# Designing a minibinder for a Spirulina DUF2605 protein

The target is a DUF2605 domain-containing protein from unclassified Spirulina, possibly just one domain of it.

Target sequence: MRSPEPSELVPALLEPLLDDFLYWFGQSIDRLETAPLAFMDAAEQQQLLQSIQTAVQEVRSAKALLQATGVGVAPETLATWHHWVMQGWHVAQQQRSAESASGDDNIQQQ

Starting binder: SKEETKKAMKKPFEEFVDFLKKLFEEELEKTDDPELKKLIKEQLAEWLKKLGKIFDKFIKKFEEEEEEEEEEEQ

Every structure and binding outcome described here is a computational prediction, not a measurement.

## Round 1

With alanine in place of the binder's Leu51 and Phe62, does it attach better than the starting design, our first incumbent?

Result: No, it is predicted to attach about as before, so the incumbent stays. In the second helix, Leu51 rests against the target's Leu13 and Leu17, and Phe62 against its Pro4. The alanines only graze the target, suggesting that neither large side chain is essential.

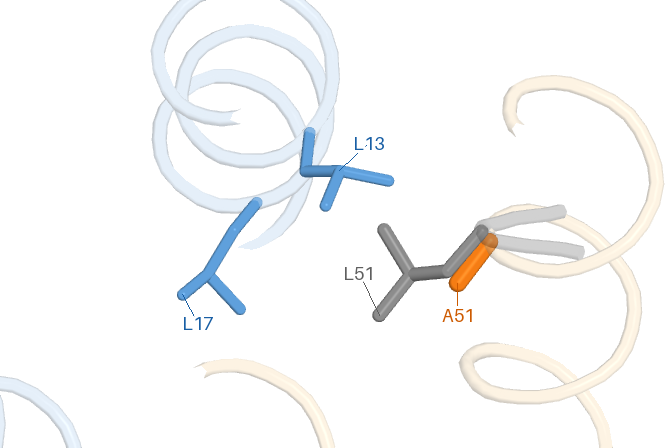
Alanine in place of Leu51 near target Leu13 and Leu17, with the old side chain gray, the new orange and target residues blue. Dashes in these pictures mark polar contacts in a single prediction; only those that persist from model to model count as bonds in the text.

## Round 2

With phenylalanine in place of Lys50 and glutamine in place of Glu66, is the binder a weaker or stronger partner?

Result: Weaker, the prediction suggests. Lys50 forms a salt bridge with the target's Asp20, which an uncharged ring cannot do. Neither new residue keeps a steady contact, but Glu66 had little to lose, so the missing bridge is the likelier cause.

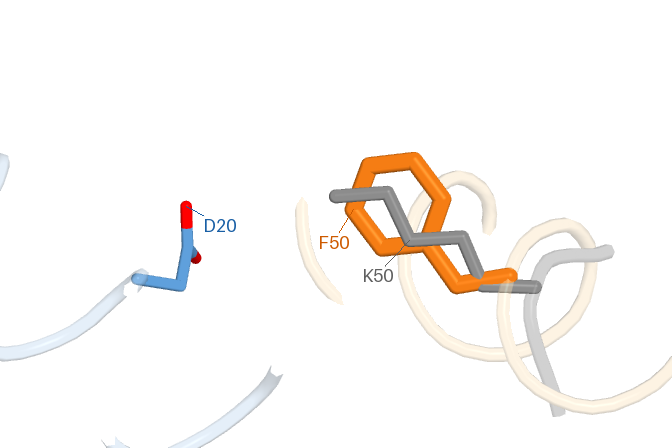
Phenylalanine in place of Lys50, with target Asp20.

## Round 3

Do serine in place of Phe24 and arginine in place of Lys50 improve binding?

Result: Yes, a large predicted improvement, and this becomes the incumbent. Arginine keeps the bridge to the target's Asp20 and also lies against its Pro16. In the first helix, serine gives up Phe24's contact with target His82, which the binder's Trp47 now reaches. Either replacement could be responsible.

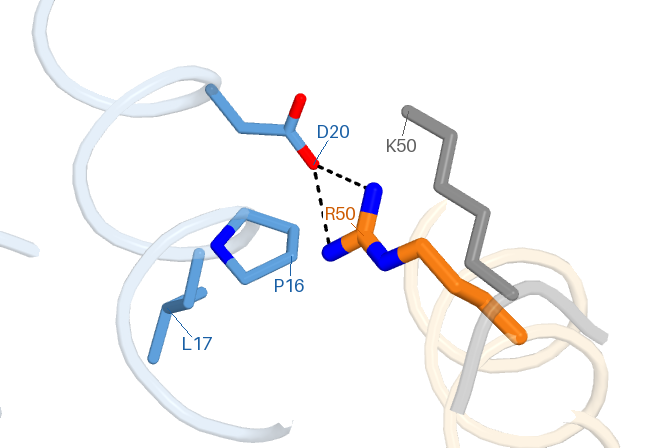
Arginine in place of Lys50, with target Pro16, Leu17 and Asp20.

## Round 4

What do tyrosine in place of Phe16, glutamate in place of Arg50 and methionine in place of Ile54 do to affinity?

Result: They sharply reduce predicted affinity, leaving no reliable model of the complex. Glutamate would probably repel the target's Asp20, and tyrosine would bring a hydroxyl to the greasy patch of target Leu13, Leu14 and Leu17. Ile54's fit against target Ala12 and Leu13 may also suffer.

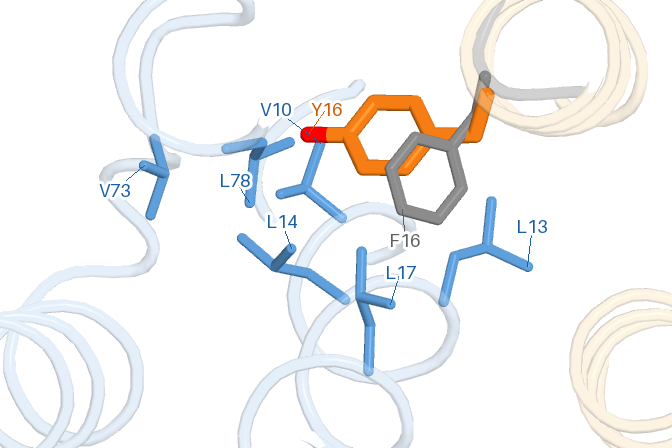
Tyrosine in place of Phe16, with target residues including Leu13, Leu14 and Leu17.

## Round 5

How do methionine in place of Phe13, alanine in place of Asp33 and leucine in place of Arg50 change affinity?

Result: They probably lower it greatly. Methionine still meets the target's Leu13, and the loop residue Asp33 had only brushed its Gln93. Leucine keeps the contact with target Pro16 but loses the bridge to Asp20, hinting that nonpolar contact alone is insufficient here.

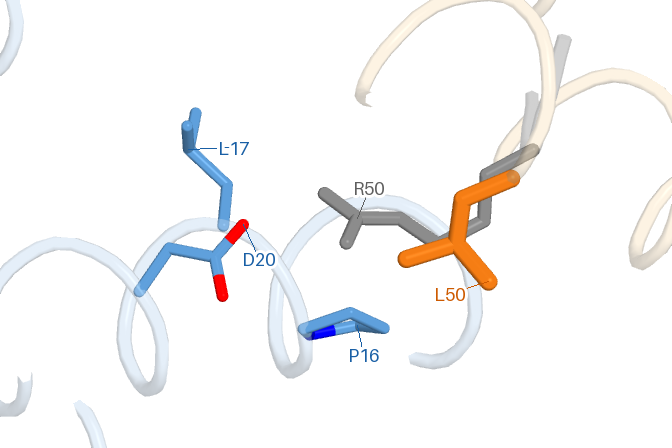
Leucine in place of Arg50, with target Pro16, Leu17 and Asp20.

## Round 6

With leucine in place of Phe13, arginine in place of Phe16 and tyrosine in place of Arg50, does the binder hold more tightly than the incumbent?

Result: No; predicted binding is much weaker. Position 13 keeps its contact, but Arg16 loses the target's Leu14 and Leu17, plausibly because a charge suits them poorly. Tyr50 hydrogen-bonds to target Asp20 without complementing its charge.

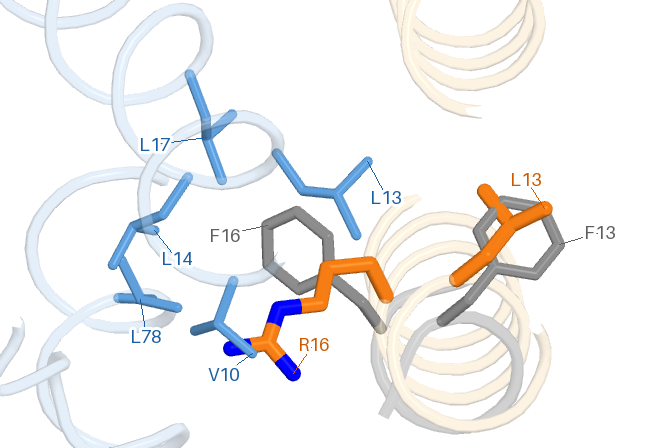
Arginine in place of Phe16 and leucine in place of Phe13, with target residues including Leu13, Leu14 and Leu17.

## Round 7

Does the binder attach better with methionine in place of Leu39, leucine in place of Trp47 and tyrosine in place of Lys61?

Result: No, it is predicted to attach far less well, with no trustworthy placement. In the incumbent, Trp47 spans the target's Leu17, Phe21 and His82 and hydrogen-bonds to its Asp20. Leu39 meets target Trp89, and Lys61 target Pro4. Which change does the harm is unclear.

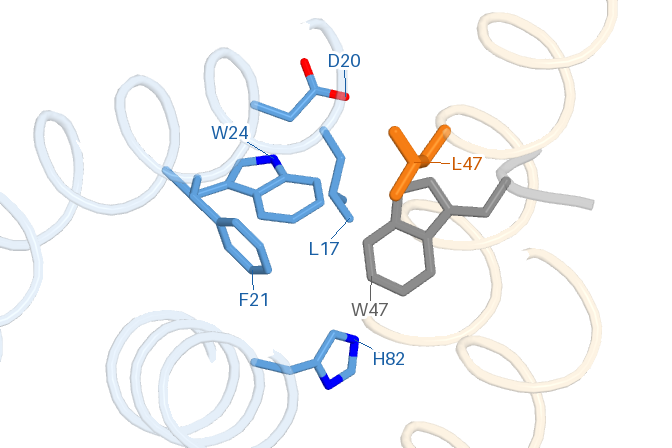
Leucine in place of Trp47, with target Leu17, Asp20, Phe21, Trp24 and His82.

## Round 8

Do glycine in place of Leu23, aspartate in place of Glu35 and isoleucine in place of Leu36 make a weaker or stronger partner?

Result: Weaker, by prediction. Asp35 gains a hydrogen bond to the target's Gln93, but Ile36 loses its Trp89. Glycine gives up most of Leu23's contact with target Ala79 and His82, and may also loosen the first helix.

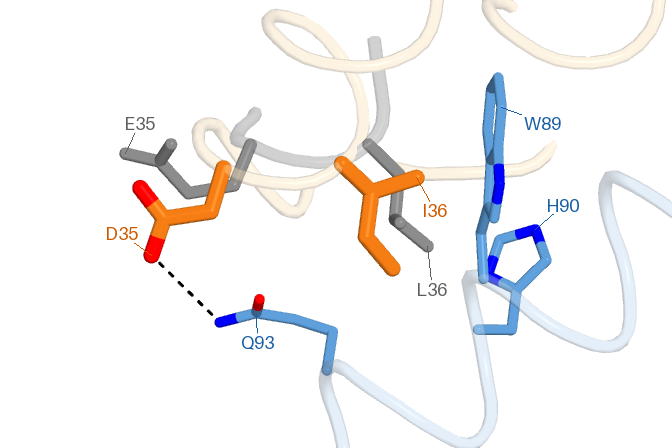
Isoleucine in place of Leu36 and aspartate in place of Glu35, with target Trp89, His90 and Gln93.

## Round 9

Are serine in place of Met9, alanine in place of Leu23 and tyrosine in place of Arg50 an improvement?

Result: No, a large predicted regression, without a dependable bound structure. Met9, which meets the target's Pro6 and Leu9, shrinks along with Leu23, while position 50 loses its charge. All three could contribute.

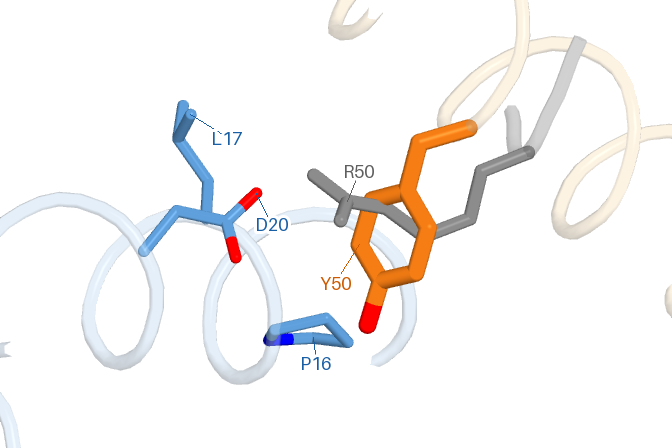
Tyrosine in place of Arg50, with target Pro16, Leu17 and Asp20.

## Round 10

What happens to affinity with tryptophan in place of Leu39, tyrosine in place of Arg50 and methionine in place of Phe58?

Result: Predicted affinity falls steeply, and the binder's placement is uncertain. Phe58's ring had covered the target's Pro4, Glu8, Leu9 and Ala12, which methionine may not match. With Arg50 also gone, tryptophan cannot be judged separately.

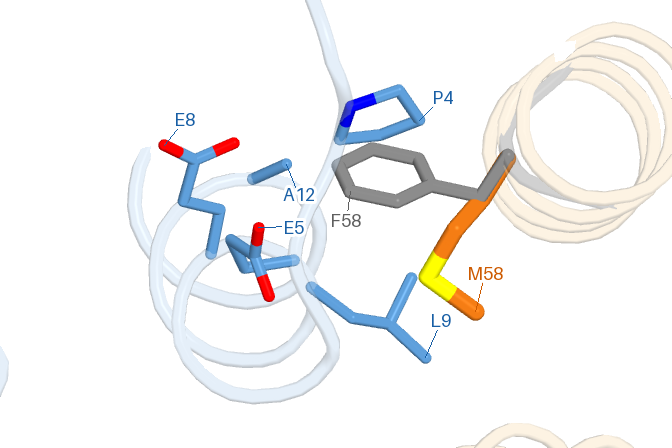
Methionine in place of Phe58, overlaid on the earlier pose, with target Pro4, Glu5, Glu8, Leu9 and Ala12.

## Round 11

How does affinity change with phenylalanine in place of Leu39 and alanine in place of both Phe62 and Glu65?

Result: It probably rises, and this variant becomes the incumbent. Leu39 reached only the target's Trp89, whereas phenylalanine also meets its Trp24 and Met86, a plausible benefit of a broad ring among large nonpolar neighbours. The alanines sit near target Ser3, and the binder's Glu27 gains a hydrogen bond to target His83. No replacement can take sole credit.

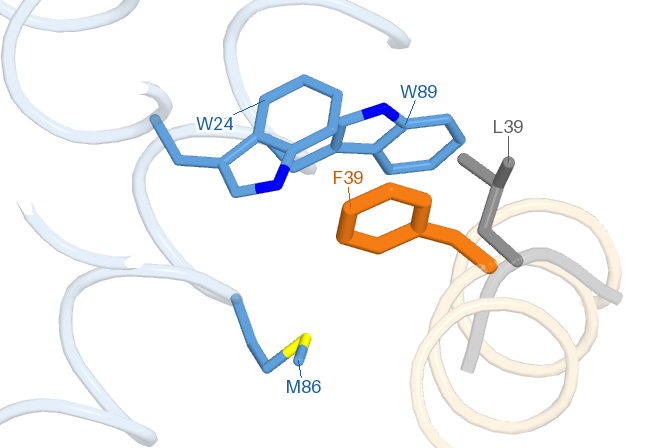
Phenylalanine in place of Leu39, with target Trp24, Met86 and Trp89.

## Round 12

With isoleucine in place of Phe55 and threonine in place of Phe58, is binding tighter than the incumbent's?

Result: No; it is predicted to be much weaker. The binder shifts, both positions lose the target's Leu9, and position 58 also loses its Pro4 and Glu8. The rings may anchor this end of the interface, and their beta-branched replacements are also less suited to helices.

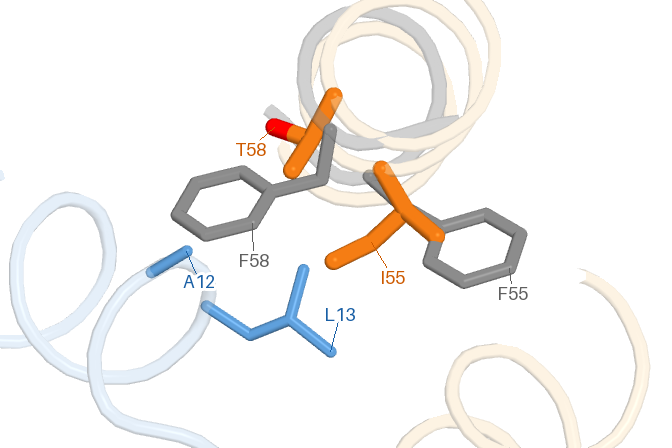
Threonine in place of Phe58 and isoleucine in place of Phe55, with the old binder overlaid on the new pose beside target Ala12 and Leu13.

## Round 13

Do leucine in place of Met9, alanine in place of Ser24 and glutamine in place of Trp47 help the binder attach?

Result: No, predicted attachment is about as before, and the incumbent stays. Leucine retains the target's Pro6, trading its Pro4 for Leu9, while position 24 remains marginal. Glutamine loses most of Trp47's contacts. The contacts do not explain why that costs so little.

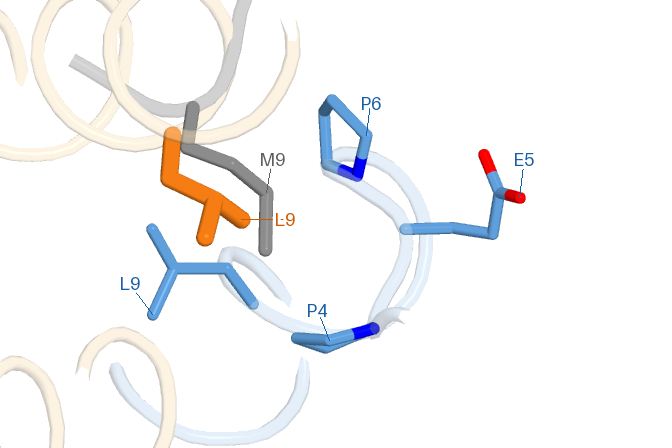
Leucine in place of Met9, with target Pro4, Glu5, Pro6 and Leu9.

## Round 14

Is the binder a weaker or stronger partner with serine in place of Phe13, lysine in place of Leu23 and tryptophan in place of Ile40?

Result: Far weaker, it appears, with no credible predicted arrangement. Serine would offer the target's Leu13 little cover, lysine would put a charge beside its Ala79 and His82, and tryptophan might crowd its Met86.

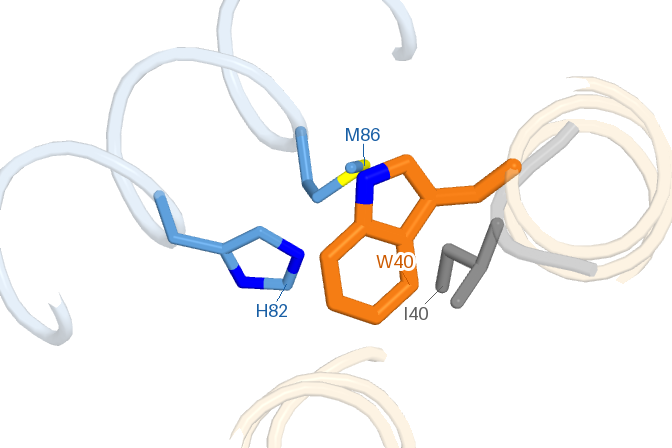
Tryptophan in place of Ile40, overlaid on the earlier pose, with target His82 and Met86.

## Round 15

Do isoleucine in place of Phe19, lysine in place of Glu46 and alanine in place of Leu51 improve binding?

Result: Yes, a predicted improvement, giving a new incumbent. Glu46 had no steady contact, but lysine joins Arg50 in bridging to the target's Asp20, a likely contributor, though not tested alone. Ile19 keeps target Pro75 and releases Leu78, which the binder's Leu23 picks up. Ala51 only skims target Leu13.

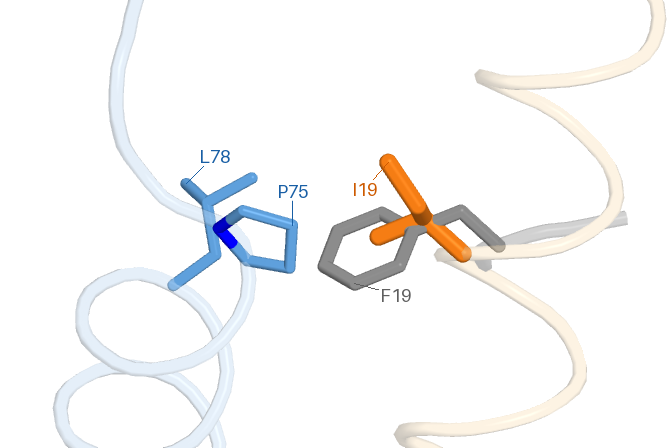
Isoleucine in place of Phe19, with target Pro75 and Leu78.

## Round 16

What do glutamate in place of Ala8, lysine in place of Pro12 and leucine in place of Gln43 do to affinity?

Result: They leave predicted affinity about level, so the incumbent stays. Both longer side chains in the first helix reach the target's Pro6, and lysine also meets its Val10. Leucine forfeits Gln43's hydrogen bond to target Trp24. These changes may cancel, or each may matter little.

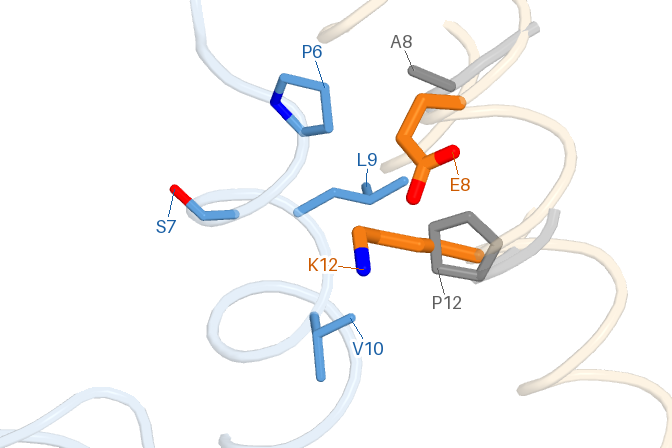
Lysine in place of Pro12 and glutamate in place of Ala8, with target Pro6, Ser7, Leu9 and Val10.

## Round 17

How do tyrosine in place of Phe13 and leucine in place of both Lys30 and Gln43 change affinity?

Result: They probably leave it about unchanged, and the incumbent stays. Tyrosine meets the target's Leu13 more lightly, and position 30 still only grazes its His83. The hydrogen bond to target Trp24 again disappears without an evident penalty, suggesting it is dispensable.

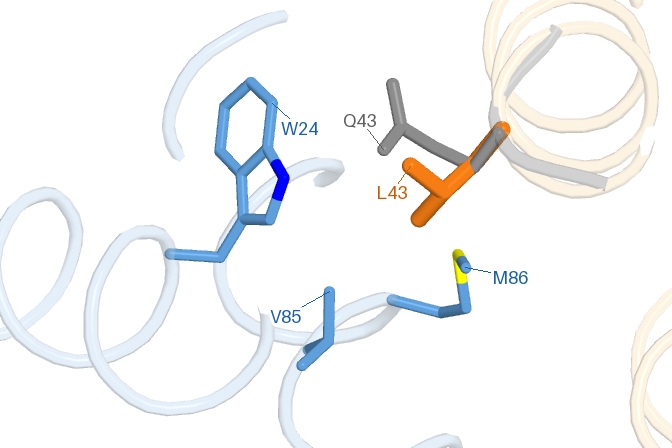
Leucine in place of Gln43, with target Trp24, Val85 and Met86.

## What this target wants

The best design comes from round 15 and carries the replacements of rounds 3, 11 and 15. It is predicted to bind far better than the start, with a confidently modelled interface.

Final binder: SKEETKKAMKKPFEEFVDILKKLSEEELEKTDDPELKKFIKEQLAKWLKRAGKIFDKFIKKAEEAEEEEEEEEQ

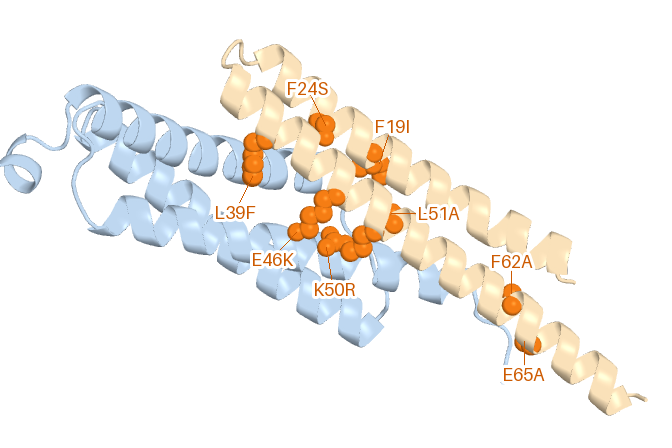
The final complex, with the target pale blue, the binder pale orange and side chains that differ from the start as orange spheres.

The predictions favor positive charge facing the target's Asp20, supplied by the binder's Arg50 and Lys46. Every variant with a neutral or acidic residue at position 50 fares worse, though each carries other replacements too.

They also favor broad nonpolar coverage: binder Phe16 on the target's Leu13, Leu14 and Leu17, Phe58 on its Pro4, Glu8, Leu9 and Ala12, and Phe39 among its Trp24, Met86 and Trp89. Leucine appears to suit binder position 23, beside target Ala79 and His82, and an aromatic ring position 13. Small side chains are accommodated at binder positions 24, 51, 62 and 65, while Gln43 and even Trp47 can be exchanged in some combinations.

The predictions argue against removing the charge at binder position 50, adding polarity at 16, shrinking or charging 23, and giving up the rings at 55 and 58 together.